# Designing a minibinder for a Streptomyces single-stranded DNA-binding protein

Target sequence: MNETMVTVVGNVATTPVYRELPTGPVARFRLAVPTRKYDRVQNTWSDGHTNFFTVWAWRALGTNVQGSVSVGEPVIVQGRLRVRDEERGGQHWTSADIEAVVVGHDLSRGTAAFRRVLKANPALTEPALREPALREPAAERDGEPSPVGR

Starting binder sequence: DHELERLAQGLLDKIANIPHMDKEQRKEYFSMLEELYGEVKPEGGREIVIEYSKMYLQLLEYMIKNLAKSEEQKQSPKQAYEILKDFLEKLQ

Here is the predicted structure of the unmutated complex.
């Protein structure tokens, strides 16, 4: 199997949209990847084009993405690249999609609040000691966001 | 949904006629149209088209606020925004 694995760094351009598909739950969002180019006339760097990708995050990853990222936030996405050529109404374009394996905040550009997703069975996955201390409620991180398209 | 198909064709026609699209803007508008149009025929497609339209309004806002470097560059995505907003209002 010859999958094209990519790692892409950019900014979240849309609020993740969550759907229940026949193949399972998924969250999707647009990722903006700006480029820079050297201006040989002015001997400076300037903004180049921006590449956009559609990021697909399946199942548990999708749930975590939906709860974790908002528009504008810097993220790193690693996953399988799919490129499609499309034509409609005499127009031609290319779509680029990433089936995400990992999504994380780009901490070179800011901070992020981490919350552990626990699915442990205390009898099987934690040793003899269970942590009694509660982590701070995640709902107080930045307040609850108001999801678009509820 | 015959009405949804008609409205989607109108959306395509209006977006295609926006003047002065740069290469990146054109690419994103037609990628949007392809995705919306792909949901027009499936059952339950209206709700999906509504949700994706809301997402694409966010994308167009992102382009206006974060990518456009001049008032001239903002004109095309502002027009696309208004066209898409009108389309969404007709669906709701």
């Amino acid at each position: 199997m010859n999958e094209t694995m990519v790692t892409v760094v950019g900014n979240v351009a849309t609020t993740p949209v969550y759907r229940e598909l026949p193949t399972g739950p998924v969250a999707r969002f647009r990722l903006a990847v700006p480029t820079r180019k050297y201006d040989r006339v002015q001997n400076t760097w300037s903004d180049g084009h921006t590449n956009f990708f559609t990021v697909w995050a399946w199942r548990a990853l999708g749930t975590n993405v939906q709860g974790s990222v908002s528009v504008g936030e810097p993220v790193i996405v690693q996953g399988r690249l799919r490129v499609r050529d499309e034509e409609r109404g005499g127009q031609h374009w290319t779509s680029a999609d990433i089936e995400a394996v990992v999504v994380g905040h780009d901490l070179s550009r800011g901070t992020a609040a981490f919350r552990r997703v626990l699915k442990a069975n205390p009898a099987l996955t934690e040793p003899a000691l269970r942590e009694p201390a509660l982590r701070e409620p995640a709902a107080e991180r930045d307040g609850e966001p108001s999801p678009v398209g509820r | 949904d015959h009405e949804l198909e008609r409205l989607a064709q109108g959306l395509l026609d209006k977006i295609a006629n926006i003047p002065h699209m740069d290469k990146e803007q054109r690419k994103e508008y037609f990628s949007m149209l392809e995705e919306l149009y792909g949901e027009v025929k499936p059952e339950g497609g209206r709700e999906i088209v509504i949700e994706y339209s809301k997402m694409y309004l966010q994308l167009l806002e992102y382009m206006i606020k974060n990518l456009a470097k001049s008032e001239e560059q903002k004109q095309s995505p502002k027009q696309a925004y208004e066209i898409l907003k009108d389309f969404l209002e007709k669906l709701q």

The structures and binding effects described here may be plausible, but all are computed and none is measured.

## Helix 2 and the residues around it

In the binder, Glu28 on helix 2 forms a salt bridge with the target's Arg30 and rests against its Phe52, while Glu51 on helix 3 grazes its Val17. What is the verdict on Glu28Leu + Glu51Asp? Unfavorable: predicted binding is weaker than for the parent sequence, the best design so far. No reliable pose emerges. Leucine cannot keep the salt bridge, though the shorter acid at position 51 may also matter.

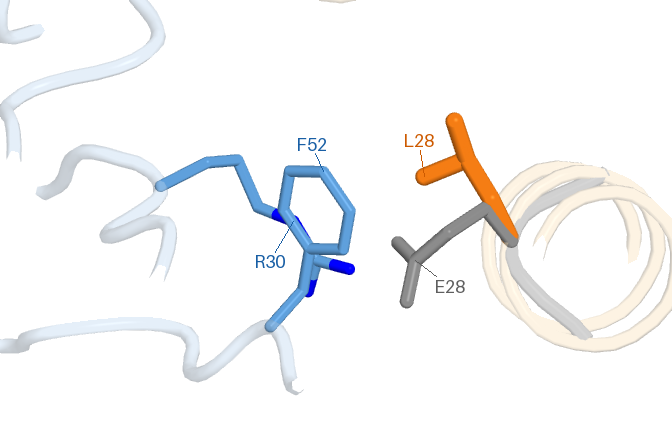
Glu28Leu overlaid on the earlier pose near the target's Arg30 and Phe52, with the old side chain gray, the new one orange and target residues blue. The close-ups each come from a single predicted structure, whose polar contacts are dashed; only those that persist from model to model count as bonds in the text.

The binder's Pro19 sits in a loop, without lasting target contact. Does Pro19Glu make a better binder? No, a worse one is predicted, and its placement is uncertain. Contacts do not explain this; proline's rigidity may help shape the loop.

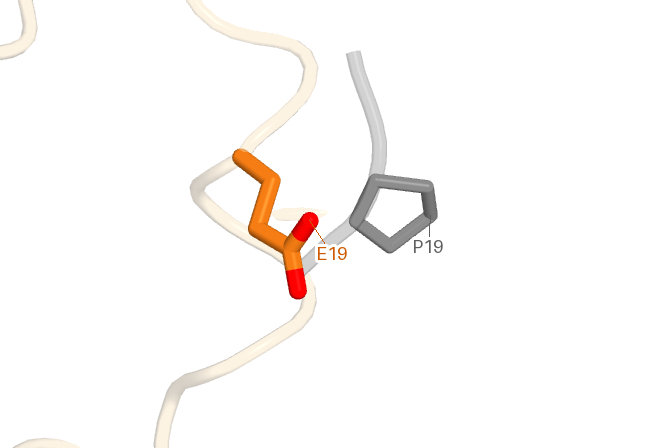
Pro19Glu overlaid on the earlier pose, with no target residue close enough to show.

Asn17, on the binder's helix 1, also has no regular partner on the target. How does Asn17Gln compare with the parent sequence? It probably underperforms. The model cannot settle on a pose, and the contacts offer no explanation.

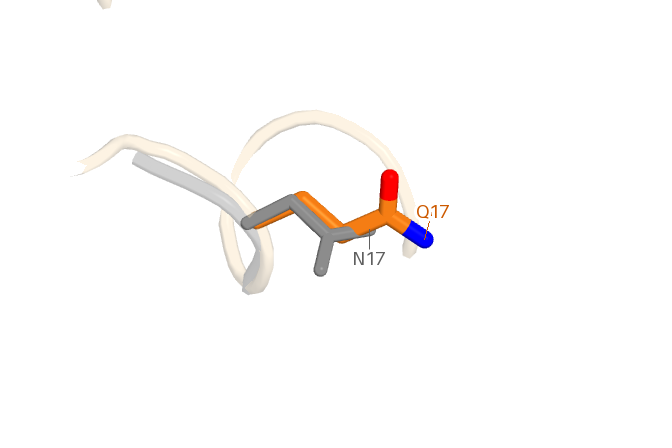
Asn17Gln overlaid on the earlier pose, with no target residue within drawing range.

Near Glu28 and its salt bridge, the binder's Phe30 leans on the target's Gln91 and Trp93. Can Glu28Pro + Phe30Asn out-bind the parent sequence? No, it is predicted to fall short, with no dependable pose. The pair removes a charge and an aromatic ring, and proline may distort helix 2, so either mutation could be responsible.

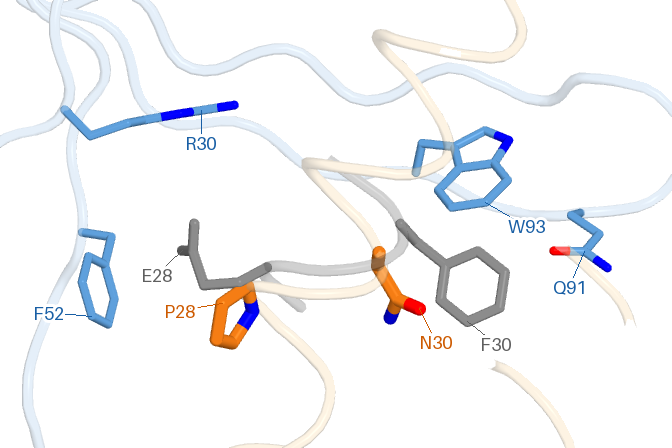
Glu28Pro + Phe30Asn with the target's Arg30, Phe52, Gln91 and Trp93.

The binder's Arg26, also on helix 2, hydrogen-bonds to the target's Gln91. What is the verdict on Arg26Ile? Weaker predicted binding, and an unresolved pose. Isoleucine's side chain cannot donate a hydrogen bond, which may cost this arrangement an anchor.

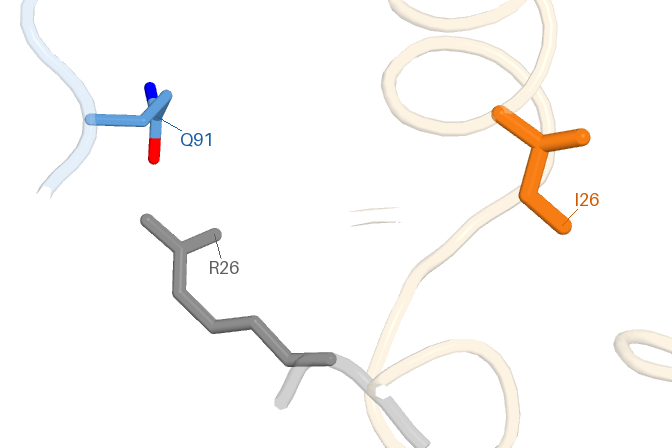
Arg26Ile overlaid on the earlier pose beside the target's Gln91.

## The faces of helices 2 and 3

On the binder's helix 3, Gln58 lies against the target's Thr14 and Thr15, hydrogen-bonding to Thr15's side chain and backbone. Does Gln58Asn improve the binder? No, it is predicted to be worse, and cannot be placed reliably. Asparagine keeps the amide but is one carbon shorter, perhaps too short to reach this target loop.

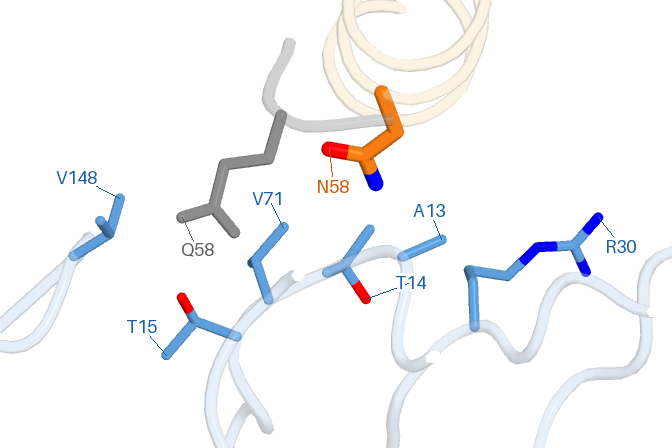
Gln58Asn overlaid on the earlier pose among the target's Ala13, Thr14, Thr15 and Arg30.

The binder's Tyr52 rests against the target's Arg19 and Arg28 and hydrogen-bonds to Arg19. How does Tyr52Phe measure up? It probably underperforms the parent sequence by a wide margin. No clear pose remains. Only the hydroxyl is removed, which suggests that a purely nonpolar ring suits these arginines poorly.

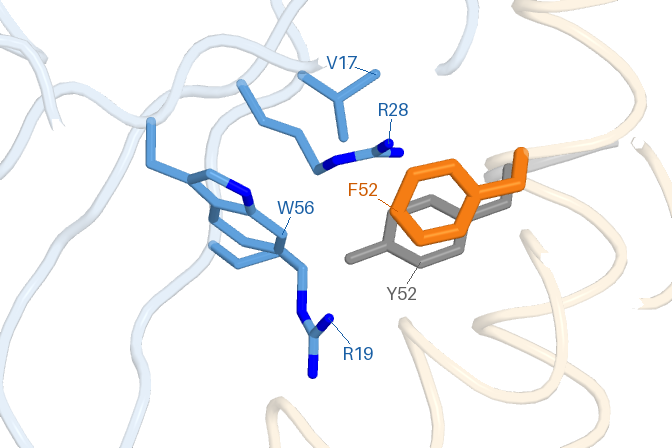
Tyr52Phe overlaid on the earlier pose near the target's Val17, Arg19, Arg28 and Trp56.

Recall that the binder's Phe30 meets the target's Gln91 and Trp93, while its Gln58 meets Thr14 and Thr15. Can Phe30Met + Gln58Ser beat the parent sequence? No, predicted binding falls short, and the pose is doubtful. Serine, like asparagine, may lack the reach, but the lost ring could contribute too.

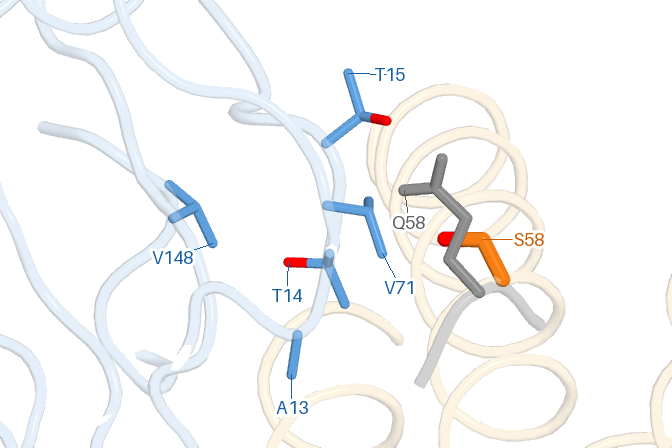
Gln58Ser with the target's Ala13, Thr14, Thr15, Val71 and Val148.

Next to Phe30, the binder's Ser31 brushes the target's Arg30, Trp93 and Ser95. What is the verdict on Phe30Ile + Ser31Lys? The prediction is unfavorable, with no trustworthy pose. Lysine may repel the target's Arg30, and isoleucine offers no ring to its Trp93. Every Phe30 replacement comes with another mutation, so the ring's own importance stays unsettled.

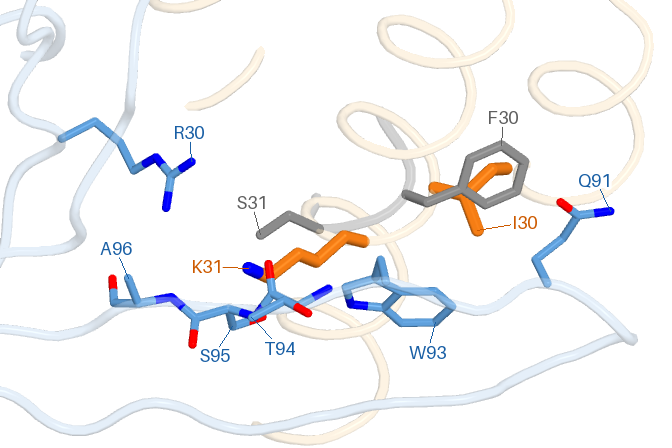
Phe30Ile + Ser31Lys overlaid on the earlier pose near the target's Arg30, Gln91, Trp93 and Ser95.

On helix 3, the binder's Met55 nestles among the target's Thr14, Val17, Arg28 and Arg30, while its Tyr62 covers Ala13 and Ala32. Does Met55His + Tyr62His make a better binder? No, the prediction is a much worse one, without a convincing pose. Histidine is more polar and may fit these spots poorly, though the two effects cannot be separated.

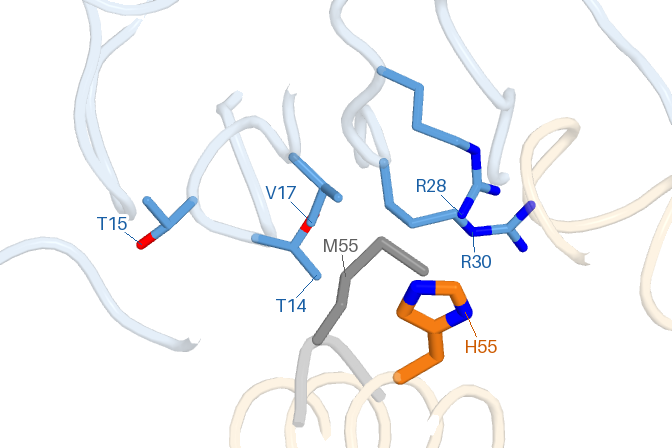
Met55His overlaid on the earlier pose among the target's Thr14, Val17, Arg28 and Arg30.

The binder's Glu39, on helix 2, just reaches the target's Arg19, and its Glu51 skims Val17. How does Glu39Arg + Glu51Gln compare? It probably does far worse than the parent sequence, and its position is unclear. Together, the mutations remove two negative charges and add a positive one, plausibly a poor match for an arginine-rich surface.

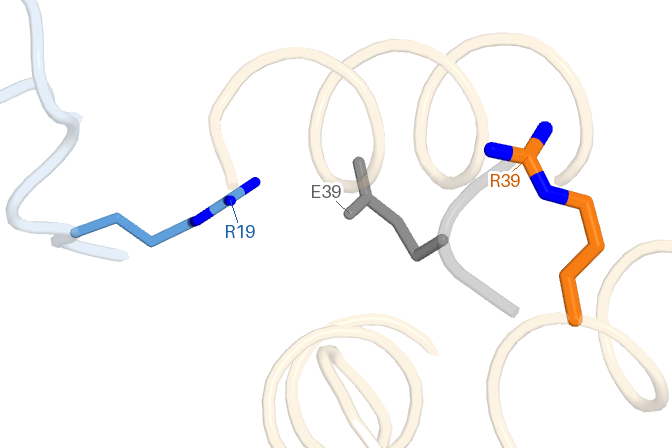
Glu39Arg overlaid on the earlier pose beside the target's Arg19.

The binder's Leu59, on helix 3, presses against the target's Thr14, Arg30 and Phe52. Can Leu59Gln out-bind the parent sequence? Yes, by a large predicted margin, and it becomes the new parent sequence. Gln59 still touches the target's Phe52 and now hydrogen-bonds to its Arg30, probably a better match for that charged group than leucine offers.

The pose also shifts. The binder's Glu51 gains a salt bridge with the target's Arg19, and its Met63 meets the target's Phe52. On helix 2, Arg26 and Phe30 let go of the target's Gln91, and Glu34 leaves its Trp93. The gain may therefore reflect the whole rearrangement.

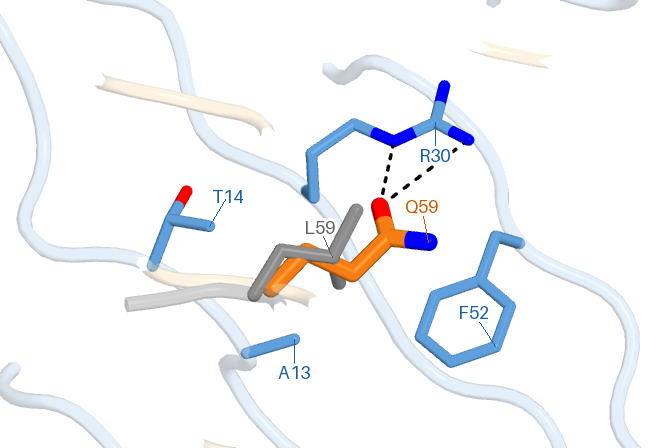
Leu59Gln with the target's Ala13, Thr14, Arg30 and Phe52.

## Helix 1 and the edges of the interface

In this parent sequence, Leu11 on helix 1 lies against the target's Trp93. What is the verdict on Leu11Lys? Favorable: predicted binding is stronger, and the mutation is kept. Lys11 hydrogen-bonds to the target's Gln91, which its long, polar-tipped side chain may be well suited to reach. Elsewhere, the binder's Glu51 settles against the target's Arg28, while its Tyr52 loses a hydrogen bond to that arginine.

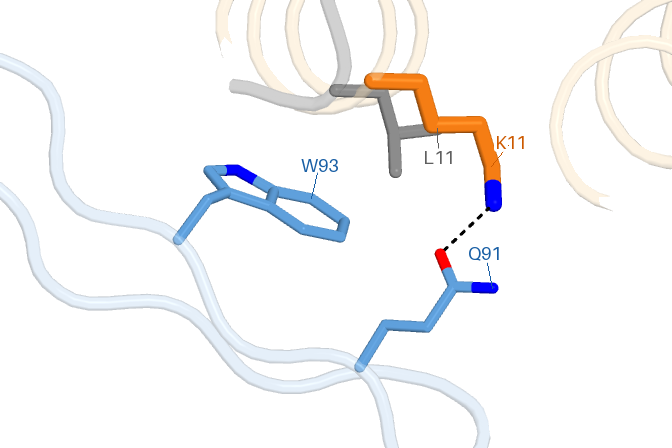
Leu11Lys with the target's Gln91 and Trp93.

The binder's Glu47, on helix 3, has no persistent target contact, while its loop residue Lys69 forms a salt bridge with the target's Asp47. Does Glu47Arg + Lys69Arg improve the binder? No, it is predicted to be far worse. Arg47 still finds no partner, and Arg69 keeps the bridge but sits near the target's like-charged Arg36. The pose moves, separating the binder's Arg6, Leu7 and Asp13 from the target's Glu86, Trp93 and Arg30, respectively. Repulsion is a plausible cause, but neither mutation is tested alone.

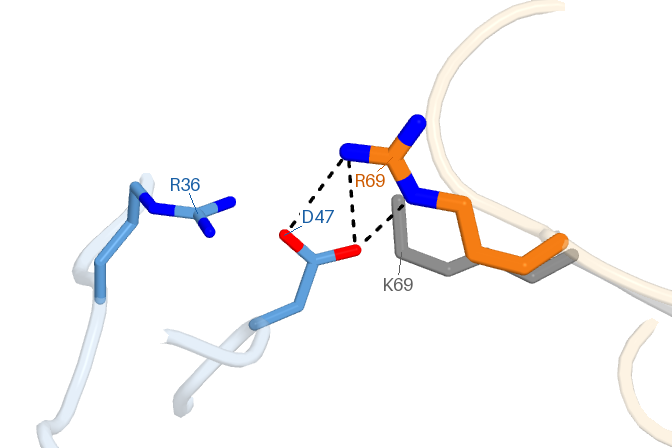
Lys69Arg with the target's Arg36 and Asp47.

Neither the binder's Val40, in a loop, nor its Lys54, on helix 3, touches the target consistently. How does Val40Ile + Lys54Glu compare with the parent sequence? It probably outperforms it, and both mutations are carried forward. Neither new residue makes a lasting contact, so the reason is unclear. A more negative binder may suit the target's arginines, or isoleucine may steady the fold.

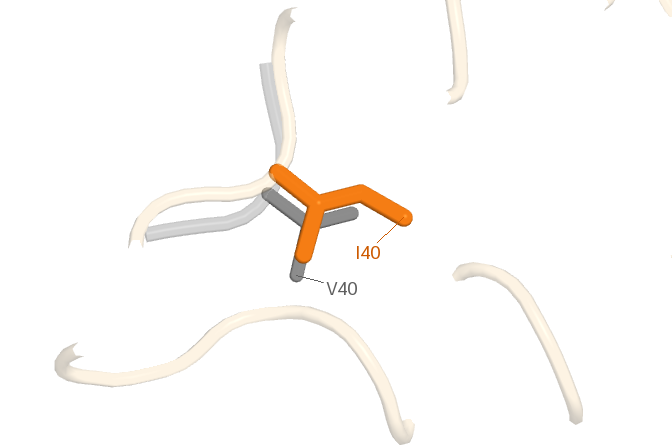
Val40Ile, with no target residue near enough to show.

## The interface as a whole

The best design carries Leu11Lys + Val40Ile + Lys54Glu + Leu59Gln. It is predicted to bind far better than the starting design, with a confidently modelled interface.

Final binder sequence: DHELERLAQGKLDKIANIPHMDKEQRKEYFSMLEELYGEIKPEGGREIVIEYSEMYLQQLEYMIKNLAKSEEQKQSPKQAYEILKDFLEKLQ

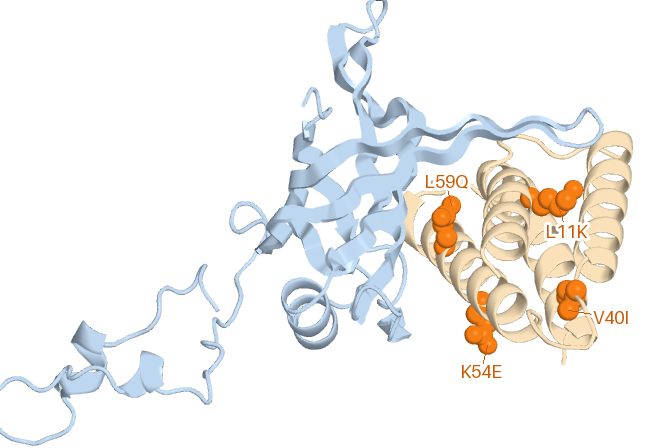
The final complex, with the target pale blue, the binder pale orange and the mutated side chains as orange spheres.

The predictions favor a helix 3 that offers polar partners to the target's arginines: glutamine at binder position 59 for Arg30, and glutamate at 51 for Arg19 and Arg28. They also favor tyrosine over phenylalanine at 52, although its early hydrogen bonds do not persist, and a full-length glutamine at 58 for the target's Thr15 backbone. The binder's Met55, Tyr62, Met63 and Leu67 supply bulky, largely nonpolar cover for the target's Thr14, Ala13, Ala32 and Phe52, though none is tested alone.

Helix 1 holds the other side in the final model. Its Lys11 and Gln9 hydrogen-bond to the target's Gln91 and Asp97, its Leu7 meets Trp93, and its Arg6 and Asp13 pair with Glu86 and Arg30. The binder's Lys69 adds a salt bridge to the target's Asp47.

The predictions argue against shortening the binder's Gln58, placing histidines at both 55 and 62, and, more tentatively, adding positive charge near the target's arginines. They also suggest care with the binder's Asn17 and Pro19, which seem to matter even without steady target contact.